Researcher: The target is an M48 family metallopeptidase from Betaproteobacteria, and the binder is an 88-residue minibinder.

Target sequence: MTFFRLGAVASAASATVLLASCSGMSSFDPNSLAQSGQLASQALMLNDSDVRTLSDKSCAQMDKENQIAPANSPYTQRLNKIATQLGNNINGVPVNYKVYMTKDVNAWAMANGCVRVYSGLMDLMNDDEVRGVVGHEMGHVALGHTKRAMQVAFATSAARSVASSGSGMIASISGSQLGDLTEKFVNAQFSQSQESAADDYSFDTQKNKGYSPAGLVTAFQKLASIDGGKSSLLASHPSSPARAKHIQERLASGK

Starting binder sequence: NEQVRSVLEAIRDFLEDNPDFFDDQELYVEMIDVLIALVDGDEDDRERNRREFRRLRRRYRRQRGDEPEAARELIDLAIDIFEAFENQ

Folding the sequences together gives this model.
Amino acid sequence: MTFFRLGAVASAASATVLLASCSGMSSFDPNSLAQSGQLASQALMLNDSDVRTLSDKSCAQMDKENQIAPANSPYTQRLNKIATQLGNNINGVPVNYKVYMTKDVNAWAMANGCVRVYSGLMDLMNDDEVRGVVGHEMGHVALGHTKRAMQVAFATSAARSVASSGSGMIASISGSQLGDLTEKFVNAQFSQSQESAADDYSFDTQKNKGYSPAGLVTAFQKLASIDGGKSSLLASHPSSPARAKHIQERLASGK
Amino acid sequence: NEQVRSVLEAIRDFLEDNPDFFDDQELYVEMIDVLIALVDGDEDDRERNRREFRRLRRRYRRQRGDEPEAARELIDLAIDIFEAFENQ
Repeated sequence: MTFFRLGAVASAASATVLLASCSGMSSFDPNSLAQSGQLASQALMLNDSDVRTLSDKSCAQMDKENQIAPANSPYTQRLNKIATQLGNNINGVPVNYKVYMTKDVNAWAMANGCVRVYSGLMDLMNDDEVRGVVGHEMGHVALGHTKRAMQVAFATSAARSVASSGSGMIASISGSQLGDLTEKFVNAQFSQSQESAADDYSFDTQKNKGYSPAGLVTAFQKLASIDGGKSSLLASHPSSPARAKHIQERLASGK
Repeated sequence: NEQVRSVLEAIRDFLEDNPDFFDDQELYVEMIDVLIALVDGDEDDRERNRREFRRLRRRYRRQRGDEPEAARELIDLAIDIFEAFENQ
């Protein structure tokens, strides 16, 4: 399970996952099949505005469930400097940076420009390394990876529950459904092709803005070395030897 | 029939538009095409299409664990929709 779910939920609710109600084997109610299909189709066709609205709801839920570092916190001051270096915009969408005060090692970004960095990550990493990780997370947004993951998560939720779906019904999503979707959005796993593209995005963004991308490489090395080589960030973004080698080669060549 | 075909076509279009989202996009497009053919109900091809679907599903099940969770959920959704349709 990804670090975020464990960080927010591990203190109390992990036992409910053990019910393993065969929910991965969730079958349709045959009496709602036509509605389930229509709702899934509509969810796969959500546009950028719909995805941003859903991201607004999910990010607001996360902000409520976490302690946000104050404006004068050293963590906030470090992240503000990194924000100046990475910019306040992803493809025309304004970015909103905050630090969550938690020991967990994680960071994520959503399609509405909501970027969250955990103080546990900032304790582990220097600012160049944090910049590399945040750039990678912003890459998933910029390349449309998070939008597509949200479309699929919403489609499967809508089809299997028949409740609170369709484009006009995002505003009426139940708190329970929003909680389940938020977990999927924050804990999203991407393909190795998408991970490699996000690595390149972070590298290119830093290089093109005049900052060293070396922290991306050392950040991955640090993640691989902690407590048996596992972290929630690495669990959501598994590395491969090919990805690590590719970025190391780019760094050595300067290209 | 129309509604099931329509959702399978929406999933097919998503697969085609997002090849980087899936490790084996070609397999999954082929699976959806066979499912649509089965929904269309052409009796001349029905046994061939069923044999082909079983072959593709075995291949998917062998590699399913390598896919990201969202990709697995979408392919599983397509299969579940078809099986619910067939059991009506």

Where do they meet?

Modeller: The site includes the target's helical stretches around L33 to M45 and H145 to R160, plus loops carrying F28 and A188 to S191. All structures and binding changes here are computed predictions, not measurements. Each design is compared with the template, the best binder so far.

Researcher: Would the binder replacements A10Y and F14L together disrupt binding?

Modeller: Yes, predicted binding weakens. Both sit in helix 1. Tyrosine keeps alanine's contact with target S41 and adds A40 and A155. Leucine trades phenylalanine's contacts with target L44, R148, Q151 and V152 for M45 and A155, and the binder shifts. This design alone cannot separate the two effects.

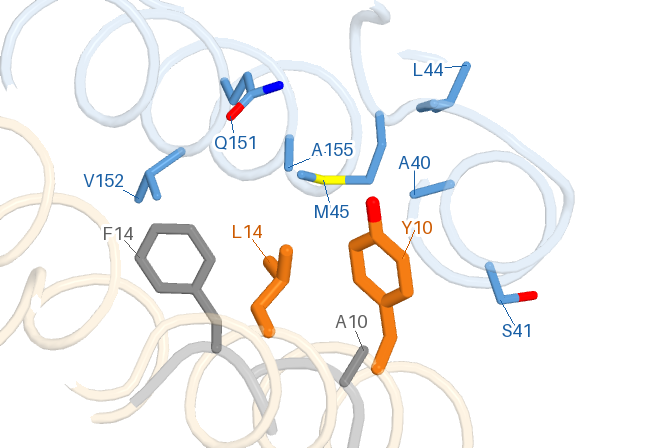
A10Y and F14L, with old side chains gray, new ones orange, and target A40, S41, L44, M45, Q151, V152 and A155 blue. Here and below, any dashes link polar atoms that lie close in one sampled model; the text follows the consensus of the predictions, so the two can differ.

Researcher: Does E69G do anything to binding at all?

Modeller: Yes, it is predicted to weaken it. This helix 4 position exchanges a salt bridge with target K184 for a backbone hydrogen bond to Q189, and packing elsewhere on target V152, L44 and F28 thins. The lost charge and glycine's flexibility may both contribute.

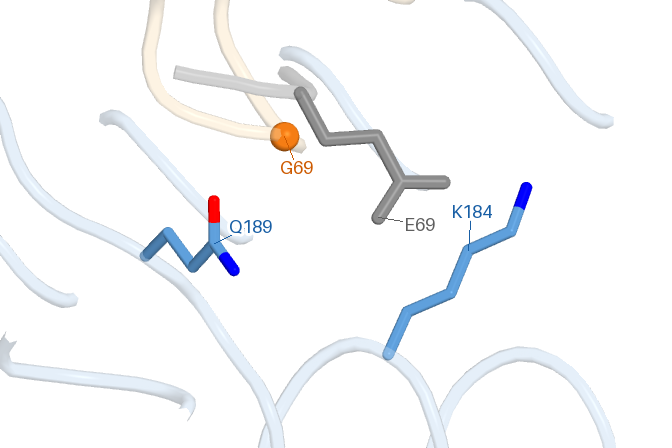
E69G with target K184 and Q189.

Researcher: Is D76E affinity-enhancing, affinity-reducing or neutral?

Modeller: Strongly affinity-reducing, in the prediction. Either acid, on helix 4, only grazes target R160, yet the binder moves and loses contacts with target L44, F28 and L33. The local contacts don't explain so large an effect.

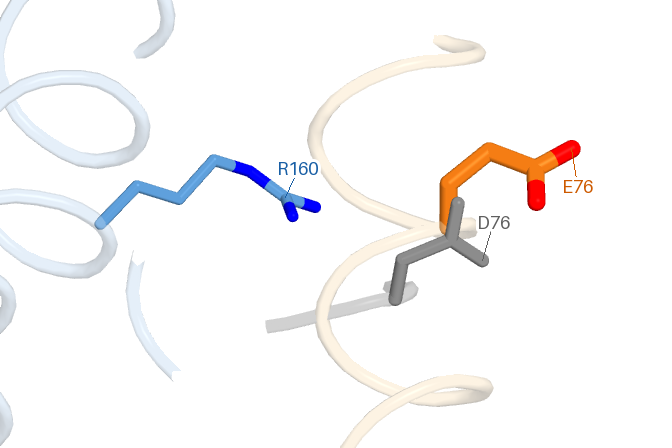
D76E with target R160.

Researcher: Would F21N with L74R disrupt binding?

Modeller: Yes, modelled binding falls sharply. In the template, loop residue F21 rests against target R148, A149 and V152, and L74 of helix 4 against target L44 and V152. The variant cannot be placed reliably. Polar side chains probably suit this greasy patch poorly, though neither replacement can be singled out.

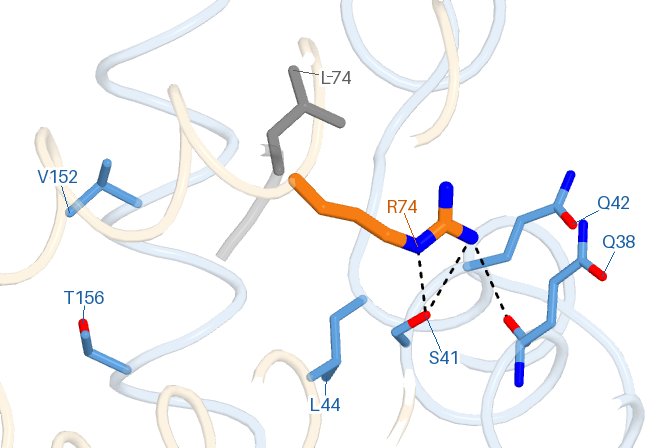
L74R with target Q38, S41, Q42, L44, V152 and T156.

Researcher: Does F14L do anything on its own?

Modeller: Yes, it greatly weakens predicted binding. Without the ring that lies against target L44, R148, Q151 and V152, no dependable arrangement emerges, so hydrophobicity alone seems insufficient. The milder loss alongside A10Y suggests that tyrosine partly compensates there.

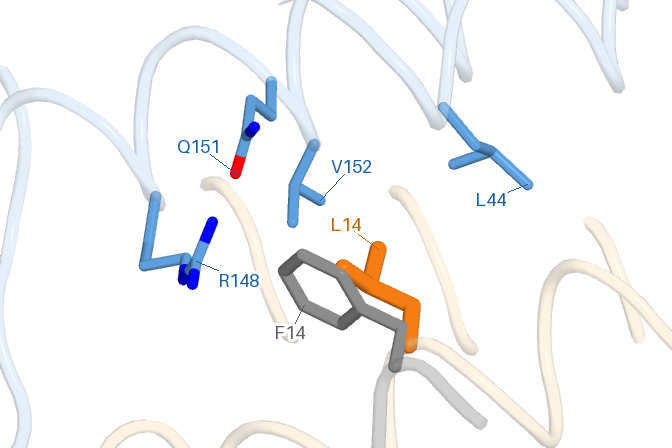
F14L with target L44, R148, Q151 and V152.

Researcher: How would you classify Q3E?

Modeller: As reducing the expected affinity. Glutamate touches target A34 from helix 1 just as glutamine does, but adds a charge. Farther off, binder E73 gains packing with target T156, and binder A84 leaves target L33. The contacts offer no clear cause.

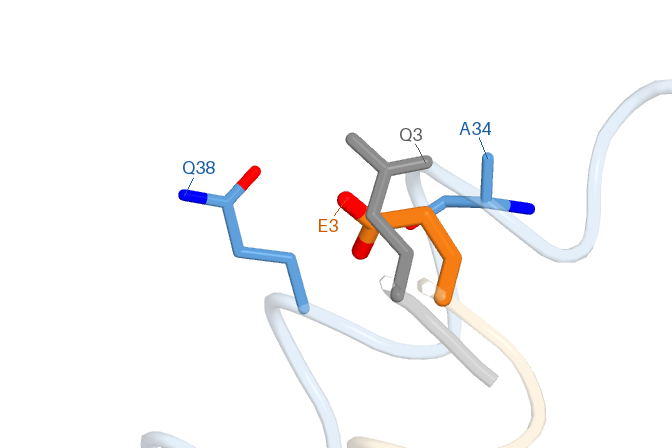
Q3E with target A34 and Q38.

Researcher: Would F14W disrupt binding?

Modeller: Yes, binding is computed to be weaker. Tryptophan keeps target L44, R148 and V152 and hydrogen-bonds to Q151. However, binder L74 loses target L44, and binder A84 swaps target L33 for P30. The larger ring may unsettle helix 4 in this template.

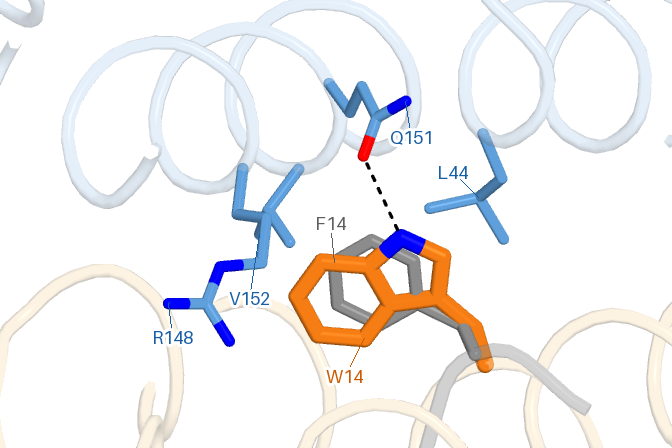
F14W with target L44, R148, Q151 and V152.

Researcher: Does D23N affect binding at all?

Modeller: Yes, the prediction is much weaker binding. This loop aspartate only brushes target S191 and Q192. Asparagine drops the charge and hydrogen-bonds to the Q192 backbone, but contacts elsewhere with target Q151, F28 and L33 go, which may outweigh the new bond.

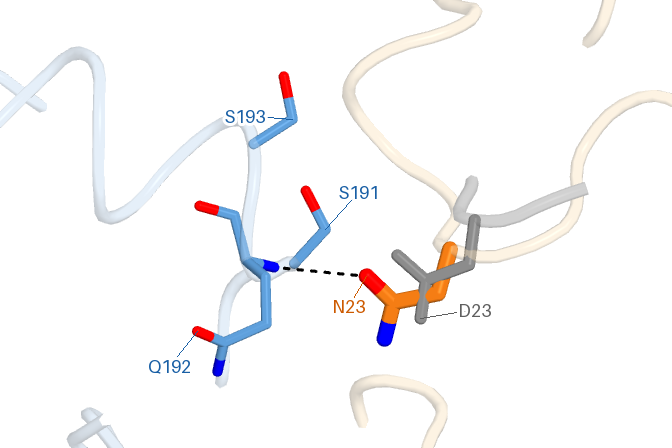
D23N with target S191, Q192 and S193.

Researcher: Is A84M enhancing, reducing or neutral?

Modeller: It reduces predicted affinity by a wide margin. The helix 4 alanine nestles against target F28 and L33, whereas methionine meets only L33. There is probably too little room for a long side chain.

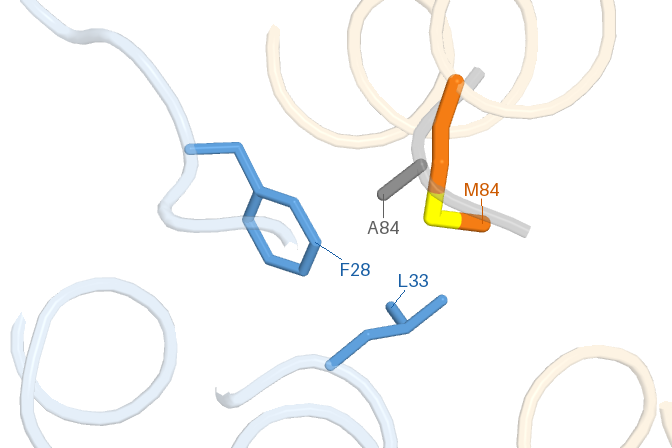
A84M with target F28 and L33.

Researcher: Would A10V disrupt binding?

Modeller: No, it enhances predicted binding. Valine keeps helix 1 against target S41 and also reaches L44, so its branched side chain plausibly extends the hydrophobic patch formed by binder F14 and L74. This design replaces the starting binder as the template.

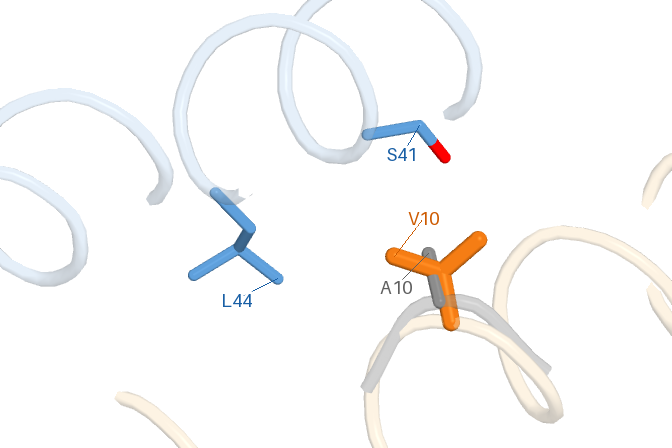
A10V with target S41 and L44.

Researcher: Does D23E do anything to binding?

Modeller: Yes, it strengthens modelled binding. Where aspartate hardly reaches, glutamate lies against target S191 and Q192 and hydrogen-bonds to the Q192 backbone. Binder I81 also gains target L33, while binder F14 loses target Q151. Asparagine bonds to that backbone too, so the benefit may come from extra length with the charge retained. D23E joins the template.

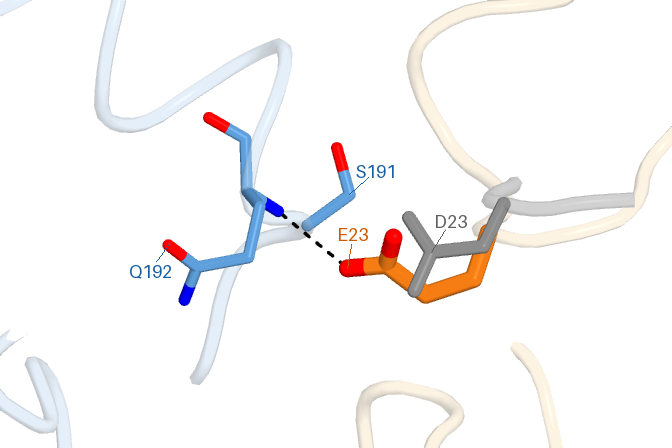
D23E with target S191 and Q192.

Researcher: How would you classify F14W on this template?

Modeller: Neutral for predicted affinity. Tryptophan again keeps target L44, R148 and V152 and bonds to Q151, while binder E73 loses its hydrogen bond to target T156. This time binder L74 stays on target L44, which may be why the ring is tolerated. The template keeps F14.

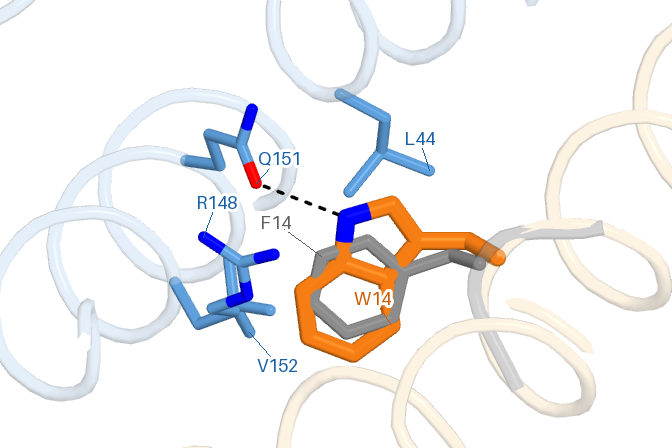
F14W with target L44, R148, Q151 and V152.

Researcher: Would V7A with A70L disrupt binding?

Modeller: No, the pair is expected to enhance it. Position 7 in helix 1 touches target G37 either way. In helix 4, A70 meets only target V152, while leucine also covers A149, A153 and A188. Neighbouring binder E69 loses its links to target K184 and Q189. The broader hydrophobic contact is a plausible cause, but neither replacement appears alone. Both enter the template.

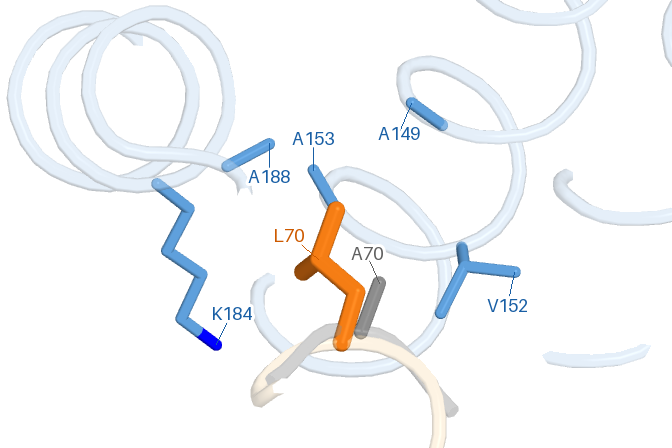
A70L with target A149, V152, A153, K184 and A188.

Researcher: Does P68V do anything at all?

Modeller: Not really, it's predicted to be neutral. Valine keeps this loop proline's contacts with target Q189 and F190, though both it and binder E23 lose S191. Either compact nonpolar residue seems to serve, and P68 stays.

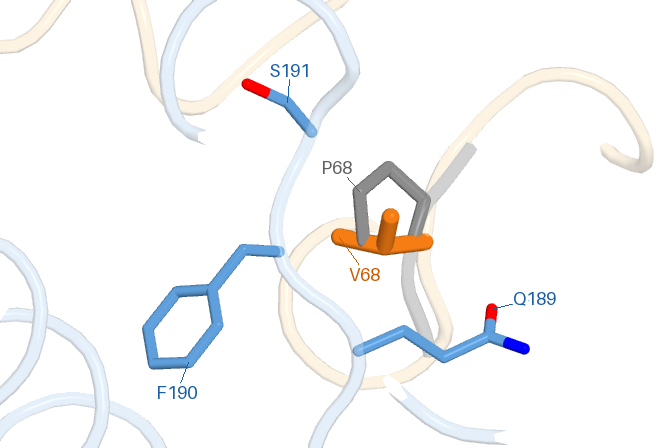
P68V with target Q189, F190 and S191.

Researcher: Is F14H with Q88E enhancing, reducing or neutral?

Modeller: Heavily reducing, for computed affinity. Histidine keeps target L44 and V152 but gives up R148 and Q151. At the binder's end, Q88 skims target P30 and L33, and glutamate only P30. Binder L77 and I81 also lose target F28. A smaller, more polar ring may fit poorly, but Q88E could share the blame.

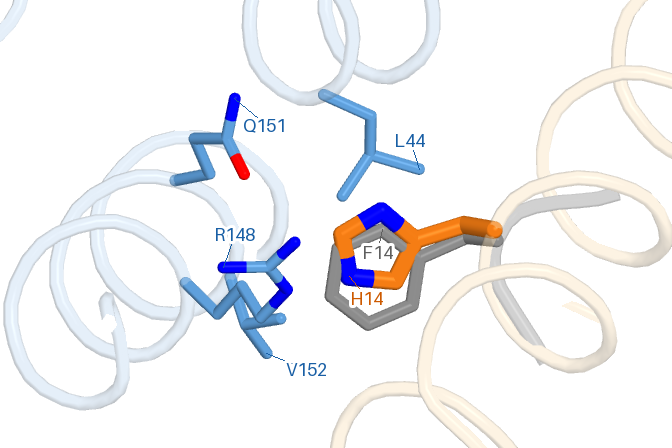
F14H with target L44, R148, Q151 and V152.

Researcher: Which design comes out best overall?

Modeller: The one carrying V7A, A10V, D23E and A70L. It is predicted to bind far better than the starting binder, with a confidently modelled interface.

Final sequence: NEQVRSALEVIRDFLEDNPDFFEDQELYVEMIDVLIALVDGDEDDRERNRREFRRLRRRYRRQRGDEPELARELIDLAIDIFEAFENQ

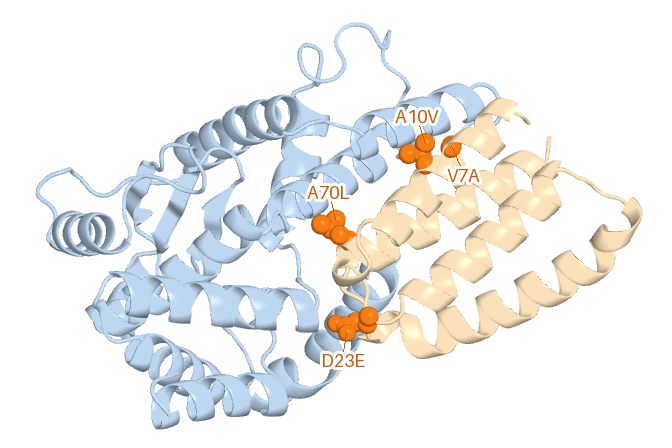
The final complex, with the target pale blue, the binder pale orange, and side chains that differ from the start as orange spheres.

Researcher: What does this target want from a binder?

Modeller: The predictions favor hydrophobic cover around target L44 and V152, supplied by binder V10, F14, F21, L70 and L74, although the gain with L70 comes paired with A7. At binder position 14 they favor phenylalanine, which tryptophan at best matches. Binder L77, I81 and a small A84 cover a second patch at target F28 and L33.

Acidic binder residues border these patches: D20 pairs with target R148, E73 with target K184, and D80 with target R160. At binder position 23, glutamate reaches the target's Q192 backbone and is favored over aspartate and especially asparagine.

In the binder, the predictions argue against leucine at 14, methionine at 84, glycine at 69, and the pairs F21N with L74R and F14H with Q88E. They also disfavor Q3E and D76E, so even a mild-looking replacement at a light contact can be costly.